Fitting a helical minibinder to a GmrSD C-terminal domain

The surface this binder covers is made of helices and neighboring loops, where exposed leucine, isoleucine and phenylalanine side chains lie among asparagines and charged residues. It belongs to a GmrSD restriction endonucleases C-terminal domain-containing protein from Clostridium gasigenes.

The target sequence is: MNFKELNDLFRNKNKSPEITEANILAAGYSPETSNRKLYLLFNIWYEQFNFRPSFKENEPNIDHIFPQSALKKVKVKGDKGRSVQKYKVPEINQIGNCMLLTLNENQGAGKSDILPKDWFATKSKEYLEMHLIPQDKNLWEIDNYEEFIKERNKLIVNKVN

The starting binder has 84 residues and three helices: SVILKYLKKMKKLLDIPNPDGAVKALQSLIKEFKKENRKEVEKEIGKEFKKEVEKEVEKNMKIVLKYKREIAKYYFRKANGIDN

Co-folded model of the target and the binder:
Amino acid sequence: MNFKELNDLFRNKNKSPEITEANILAAGYSPETSNRKLYLLFNIWYEQFNFRPSFKENEPNIDHIFPQSALKKVKVKGDKGRSVQKYKVPEINQIGNCMLLTLNENQGAGKSDILPKDWFATKSKEYLEMHLIPQDKNLWEIDNYEEFIKERNKLIVNKVN
Amino acid sequence: SVILKYLKKMKKLLDIPNPDGAVKALQSLIKEFKKENRKEVEKEIGKEFKKEVEKEVEKNMKIVLKYKREIAKYYFRKANGIDN
């Protein structure tokens, strides 16, 4: 089999279904399934990512862009008038709130509780583009979580198609 | 060539029905390719020409990573119950 024949086998992209926003919403952080769908998506998105053990000394970790601790503190008035969490586990763990970090970023730098407005403030444009981060800094505020997710989902859908 | 050898192996990988098994196989193939590609480029160009070696290694890597991306898309669709 020659190079042209292999190219023809892989080039049939117009017959393959588009990956939809609904498909990426199903691919959120899910440790009970070993993050299988999420790692598959990251293998499309992060070109040099090769799911374990491609970074033997700096194993990449999945992390929340908006920390779970911060999102759990956002409250709204429930049906019975008491304060309840606005965001549940599926909304916290959705792919739009996940990114790939190196081991050093996750453990040494202490990202796990840092808000995106503080984490991204010192990052280059290339870093933000690699992670598909909406660059409107207003979206990095906790109050704009839903708009951040909406914009990021658009970037992810475009990247993986 | 080393590229063609590994593209053929990646095509055969698509015969694996289980996405988890396929992802593990893909990871192993890419790791093996990185090693063999570097060795072959160093043999062809000469290890002392580090800048030229890295340029050719990266060029070859871009080719293989394009197909890695398509295989990852195939199994992502399959894991989500999407027809391929």
């Amino acid at each position: 089999m020659n190079f042209k024949e292999l190219n023809d086998l892989f080039r049939n992209k117009n017959k393959s279904p588009e990956i939809t926003e609904a498909n990426i919403l199903a691919a959120g952080y899910s440790p009970e399934t070993s993050n299988r769908k999420l790692y598959l998506l990251f293998n499309i998105w992060y070109e040099q990512f090769n799911f374990r053990p491609s970074f033997k000394e700096n194993e990449p970790n999945i992390d929340h862009i908006f920390p779970q601790s911060a999102l759990k503190k956002v409250k709204v008035k429930g049906d019975k008038g008491r304060s309840v969490q606005k965001y549940k586990v599926p909304e916290i763990n959705q792919i739009g709130n996940c990114m790939l970090l190196t081991l050093n970023e996750n453990q040494g730098a202490g990202k796990s509780d840092i808000l995106p407005k503080d984490w991204f403030a010192t990052k280059s444009k290339e870093y933000l583009e690699m992670h598909l981060i909406p660059q409107d800094k207003n979206l990095w505020e906790i109050d704009n979580y839903e708009e951040f997710i909406k914009e990021r989902n658009k970037l992810i859908v475009n990247k993986v198609n | 060539s080393v590229i063609l050898k590994y593209l053929k192996k990646m095509k055969k990988l698509l015969d694996i029905p289980n996405p988890d098994g396929a992802v593990k196989a893909l990871q192993s193939l890419i790791k093996e390719f990185k090693k063999e590609n570097r060795k072959e480029v160093e043999k062809e160009i000469g290890k002392e020409f580090k800048k030229e070696v890295e340029k050719e290694v990266e060029k070859n890597m871009k080719i293989v990573l394009k197909y890695k991306r398509e295989i990852a898309k195939y199994y992502f669709r399959k894991a989500n119950g999407i027809d391929n």

All structures and binding changes here come from a computer model's assessment of each interface, and none is measured. Each design is made from, and compared with, the best one so far, called the parent.

The first design makes Gln27Arg in helix 2 and Leu65His in helix 3. Gln27 hydrogen-bonds to the backbone of target Phe51 and Arg52, while Leu65 grazes target Glu47. Predicted binding is essentially unchanged, so the parent stays. The arginine bonds to the backbone of target Asn50 and the histidine to that of Glu47, but repulsion from target Arg52 may offset this.

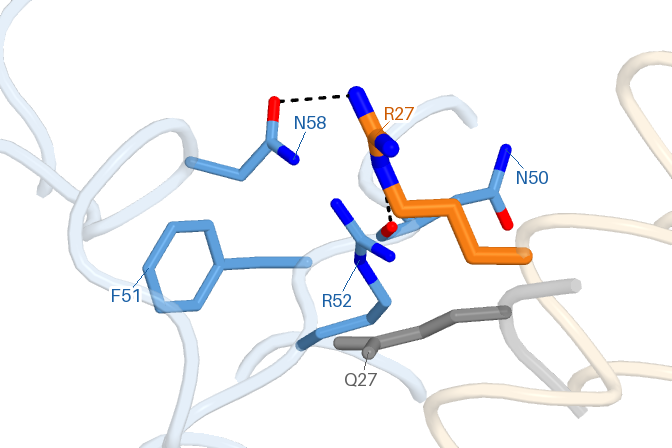
Gln27Arg, with the old side chain gray, the new one orange, and target Asn50, Phe51 and Arg52 blue. The close-ups each come from a single predicted structure, whose polar contacts are dashed; the text goes by what most predictions agree on, which may be fewer bonds.

Ile3Val shortens a helix 1 side chain resting on target Phe3, and Lys68Ile replaces a helix 3 lysine that hydrogen-bonds to target Asn43 and the Phe49 backbone. The pair is predicted to destabilize the complex. No reliable placement of the binder emerges, so blaming the loss of lysine's hydrogen bonds is only a guess.

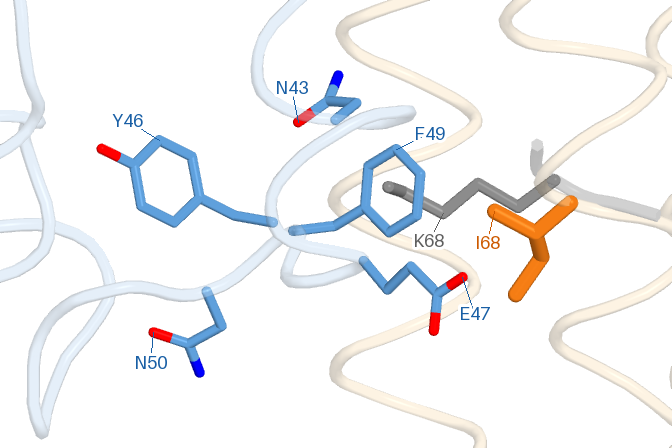
Lys68Ile near target Asn43, Glu47 and Phe49.

Next, Gln27Phe replaces the glutamine bonded to the target backbone, and Ala72Leu enlarges a helix 3 residue touching target Asn43. This design is predicted to bind better and becomes the parent. Both new side chains lie against Asn43, and the leucine also reaches target Ile44. Burying more nonpolar surface probably helps, though either substitution could be responsible.

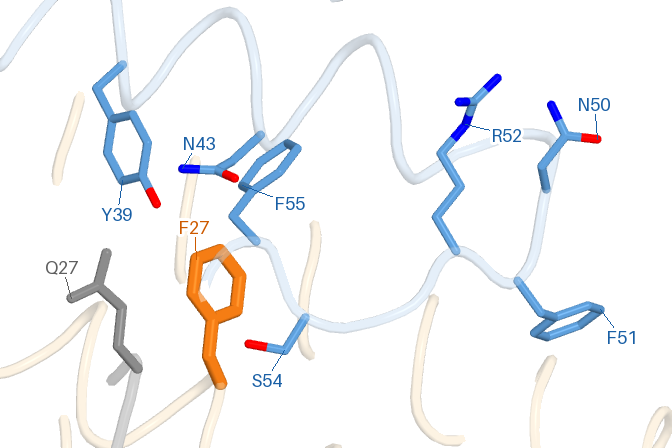
Gln27Phe among target Tyr39, Asn43, Phe51 and Phe55.

Phe27Lys and Leu72Ala change the same two residues beside target Asn43. The result is computed to be unfavorable. The lysine only brushes target Phe51 and Pro53, and the alanine falls short of target Ile44, again suggesting that nonpolar bulk is useful here.

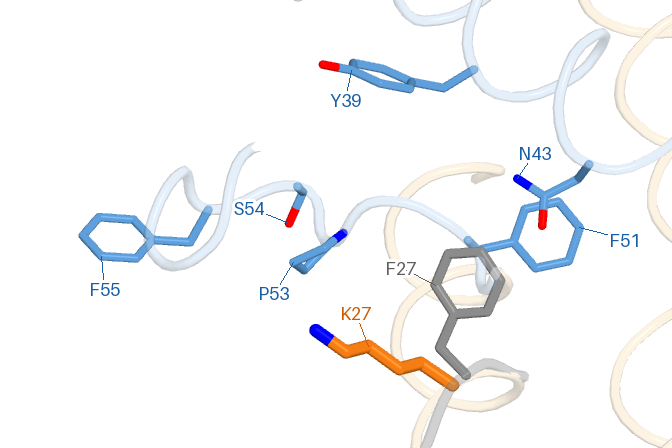
Phe27Lys with target Asn43, Phe51 and Pro53.

Ile30Asp and Ala79Glu introduce two acids. Ile30, in helix 2, has no lasting contact in this parent, and Ala79, in helix 3, skims target Arg36, Lys37 and Leu40. Together they are predicted to stabilize the complex, and both are carried forward. Asp30 hydrogen-bonds to target Asn50, while Glu79 lies along target Lys37 and forms a salt bridge with Arg36. An acid plausibly suits that basic patch, although its share of the gain is unknown.

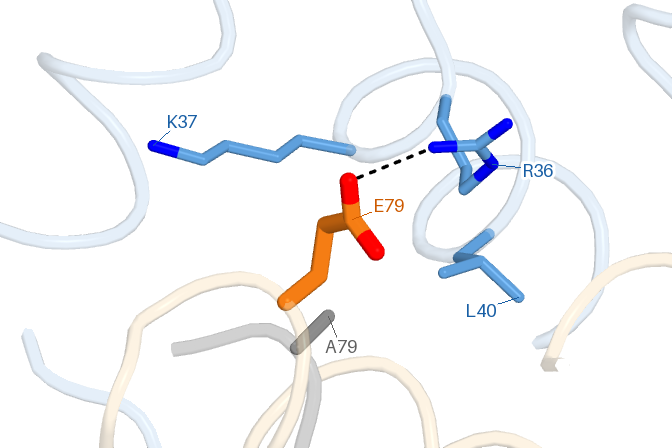
Ala79Glu beside target Arg36, Lys37 and Leu40.

Leu26Val alters a helix 2 residue with no regular target partner. It comes with Phe76Leu in helix 3, where the ring nestles among target Ile19, Asn23, Lys37, Leu40 and Leu41. The design is predicted to bind worse. Val26 meets target Asn43, but Leu76 misses Asn23, and the binder shifts, losing helix 1 contacts with target Phe3. Leucine may underfill this largely hydrophobic pocket.

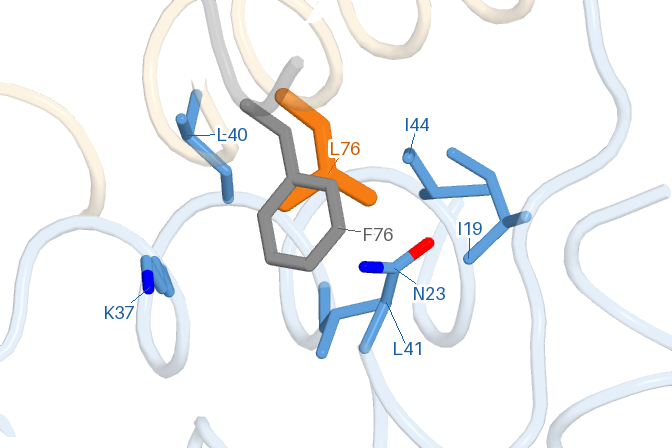
Phe76Leu among target Ile19, Asn23, Leu40 and Leu41.

The same pocket substitution, Phe76Leu, is then paired with Glu70Met, at a helix 3 position that makes no consistent contact. This is predicted to destabilize the complex greatly. The binder's position is too uncertain for contacts to explain why.

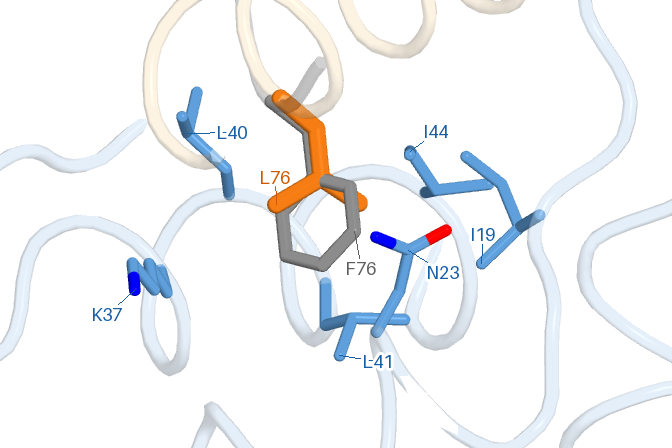
Phe76Leu with target Ile19, Lys37 and Leu40.

Ser28Gly, in helix 2, and Glu70Met both change residues without a steady hold on the target. The combination is computed to be unfavorable. Met70 finds target Phe10, but binder Phe27 loses touch with target Asn50, Phe51 and Arg52. Glycine tends to loosen helices, which might unsettle the ring next door.

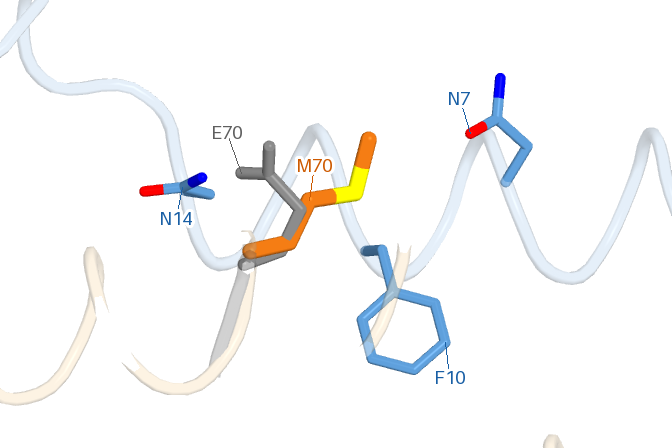
Glu70Met near target Asn7, Phe10 and Asn14.

Lys11Ile replaces a helix 1 lysine lying on target Leu9 and Phe10, alongside Phe76Leu in the pocket. The design is predicted to bind worse. Ile11 keeps those neighbors and adds target Lys13, while Leu76 again loses target Asn23. The added contact apparently cannot compensate.

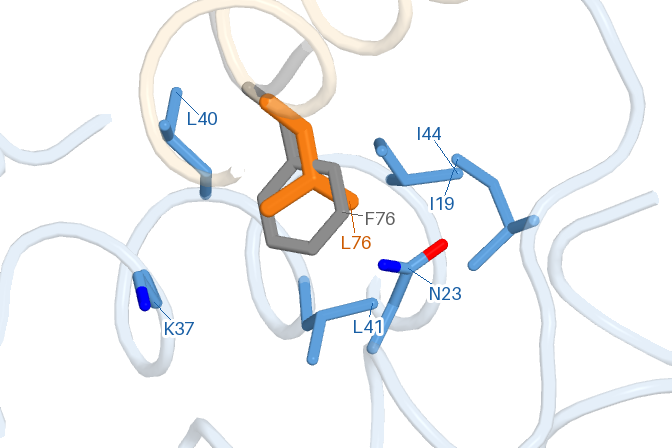
Phe76Leu with target Asn23, Leu40 and Leu41.

Lys11Leu puts a different branched side chain at that site over target Leu9 and Phe10, again with Phe76Leu. Predicted binding is much worse than the parent's. Leu11 adds target Leu6, but Leu76 lacks the Asn23 contact and binder Tyr67 no longer rests on target Asn7. These small differences do not clearly explain so large a drop.

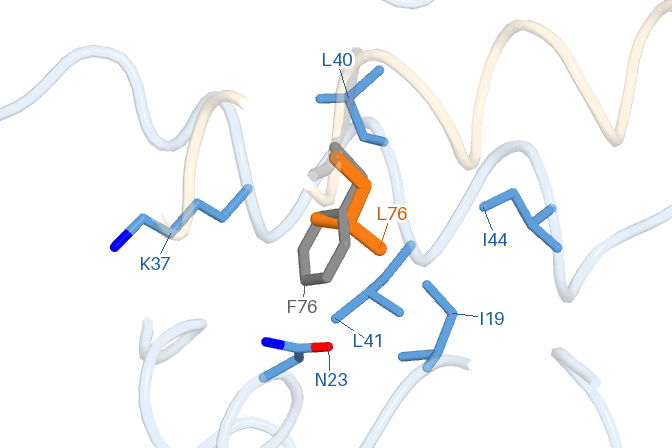
Phe76Leu amid target Ile19, Asn23 and Ile44.

Asp20Pro removes a helix 2 salt bridge to target Arg36, and Phe76Trp enlarges the ring beside target Leu40 and Leu41. The pair is computed to be highly unfavorable, and the model settles on no dependable arrangement. Tryptophan may crowd the pocket, or the lost charge and proline's rigid backbone may be to blame.

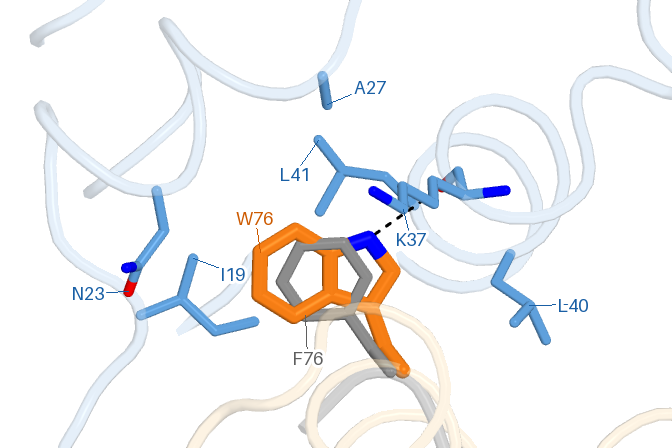
Phe76Trp among target Ile19, Asn23, Ala27 and Leu41.

Phe27Leu trims a ring that in this parent touches target Asn43, Asn50, Phe51 and Arg52. Asn84His changes the binder's terminal residue, whose backbone hydrogen-bonds to target Asn12. These substitutions are predicted to destabilize the complex. Leu27 keeps only Asn43, His84 has no stable partner, and binder Asp30 loses its hydrogen bond, so losses at either site could matter.

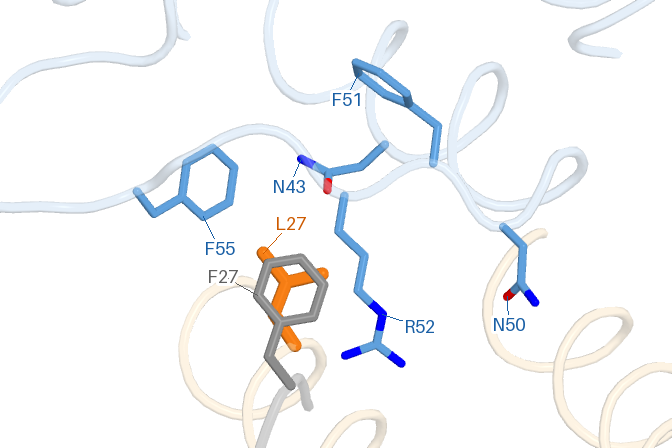
Phe27Leu beside target Asn43, Asn50, Phe51 and Arg52.

Phe27Glu exchanges the same ring for an acid, while Glu79Thr removes the acid paired with target Arg36. This design is predicted to bind far worse. Glu27 touches only target Arg52, and Thr79 stays against Arg36 and Lys37 without a salt bridge. Giving up packing and charge pairing together likely explains the cost.

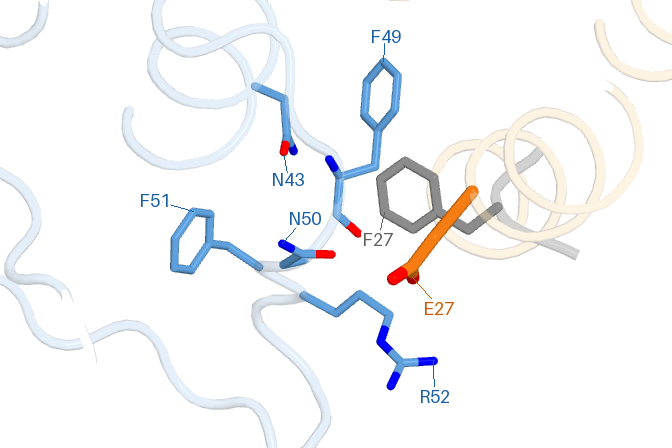
Phe27Glu near target Asn43, Phe51 and Arg52.

Lys8Met changes a helix 1 residue in glancing contact with target Met1 and Leu6, and Phe27Trp enlarges the ring beside target Phe51. The pair is computed to be favorable and gives the new parent. Trp27 moves along the target loop to Pro53 and Phe55. Binder Asp20 and Val23 also meet Phe55, and binder Lys24 forms a salt bridge with target Glu57, although hydrogen bonds to target Asn50 and a salt bridge to Glu47 disappear. Met8 makes no lasting contact, so tryptophan is the likelier cause.

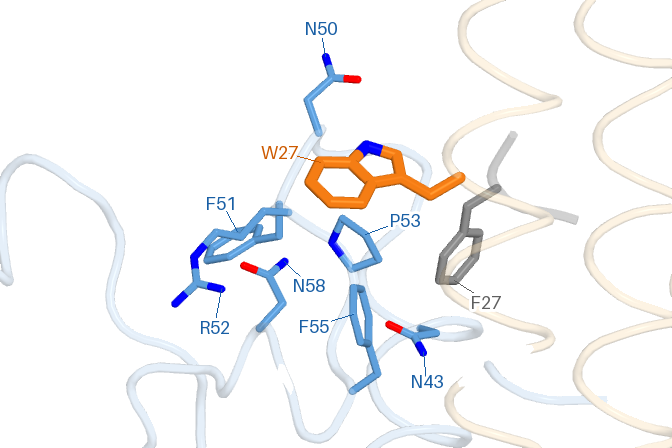
Phe27Trp with target Phe51, Pro53 and Phe55.

Trp27Phe and Phe76Leu shrink both the ring on target Pro53 and Phe55 and the ring in the pocket. The design is predicted to destabilize the complex severely. Phe27 returns to its earlier neighbors, helix 2 lets go of target Phe55 and Glu57, and Leu76 misses target Asn23. Two separate anchors seem to suffer at once.

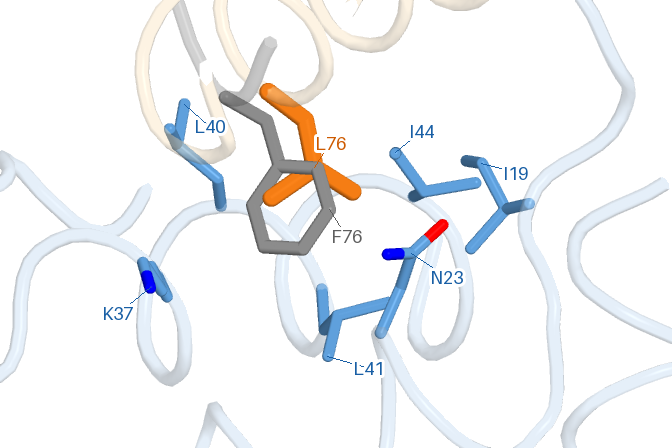
Phe76Leu surrounded by target Ile19, Asn23, Lys37 and Leu41.

Trp27Phe, at the same loop contact, is next combined with Asp15Glu, at a helix 1 position with no regular partner. Predicted binding is worse. Hydrogen bonds to target Asn50 return, but the Phe55 and Glu57 contacts go. Since Glu15 also stays unengaged, this suggests that the arrangement around tryptophan is worth more than those bonds.

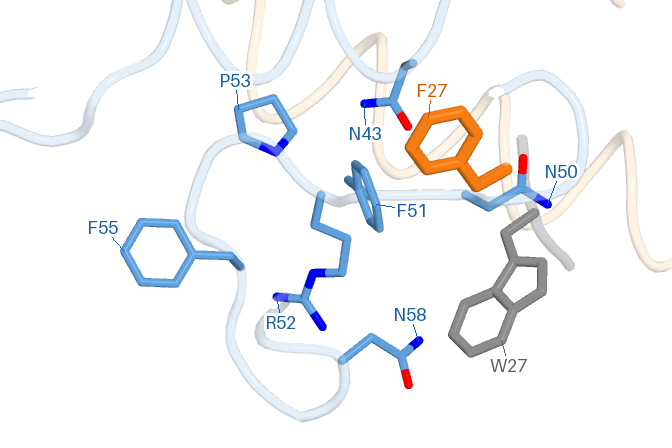
Trp27Phe beside target Asn50, Pro53 and Phe55.

Ala25Lys, in helix 2, and Glu70Met replace residues that make no persistent target contact. The change is computed to be unfavorable. Lys25 remains unengaged and Met70 reaches target Phe10 and Asn14, while binder Trp27 slips off target Pro53. Methionine's new contacts may come at the expense of the fit elsewhere.

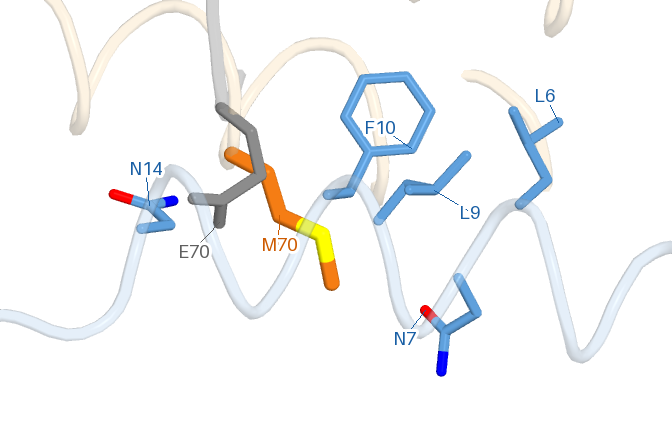
Glu70Met with target Leu9, Phe10 and Asn14.

Leu65Met and Glu79Arg change helix 3 residues lying against target Glu47 and Arg36, respectively. The design is predicted to bind much worse. Met65 hardly reaches Glu47, and Arg79 brings a positive charge close to Arg36, while binder Asp20 and Lys24 lose their salt bridges. Repulsion at the basic patch is a likely contributor.

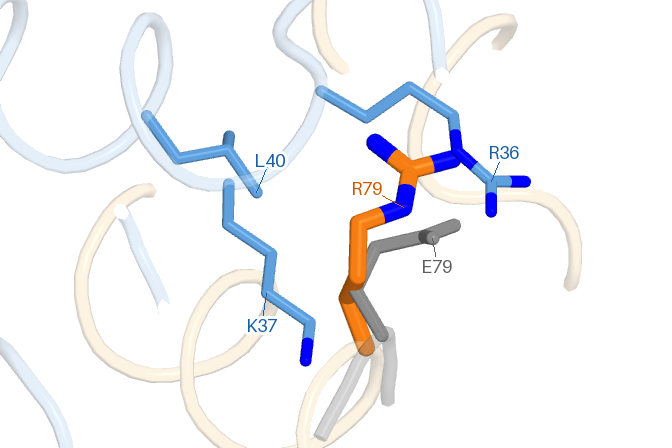
Glu79Arg facing target Arg36, Lys37 and Leu40.

The best design overall carries Lys8Met, Gln27Trp, Ile30Asp, Ala72Leu and Ala79Glu. It is predicted to bind far better than the start, with a confidently modelled interface.

Its sequence is: SVILKYLMKMKKLLDIPNPDGAVKALWSLDKEFKKENRKEVEKEIGKEFKKEVEKEVEKNMKIVLKYKREILKYYFRKENGIDN

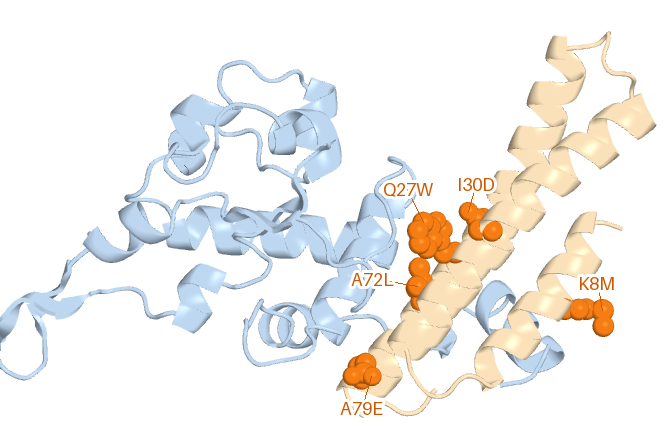
The final complex, with the target pale blue, the binder pale orange and the side chains that differ from the start as orange spheres.

The predictions favor a binder with two aromatic anchors: tryptophan at position 27 against target Pro53 and Phe55, and phenylalanine at 76 in the pocket lined by target Ile19, Asn23, Lys37, Leu40 and Leu41. The preferred design also has leucine at 72 over target Asn43 and Ile44, acids at 20 and 79 near target Arg36, and lysines at 24 and 68 opposite target Glu57 and Glu47. Binder Leu4 and Leu7 cover target Phe3, and binder Tyr67 meets target Asn7 and Phe10.

The predictions disfavor designs with leucine or tryptophan at 76, a smaller or charged residue in place of the ring at 27, threonine or arginine at 79, or isoleucine at 68. Designs adding hydrophobic side chains at 11 or 70 also fare worse, even when they gain contacts. Because the substitutions all come in pairs, each single-position preference remains an inference.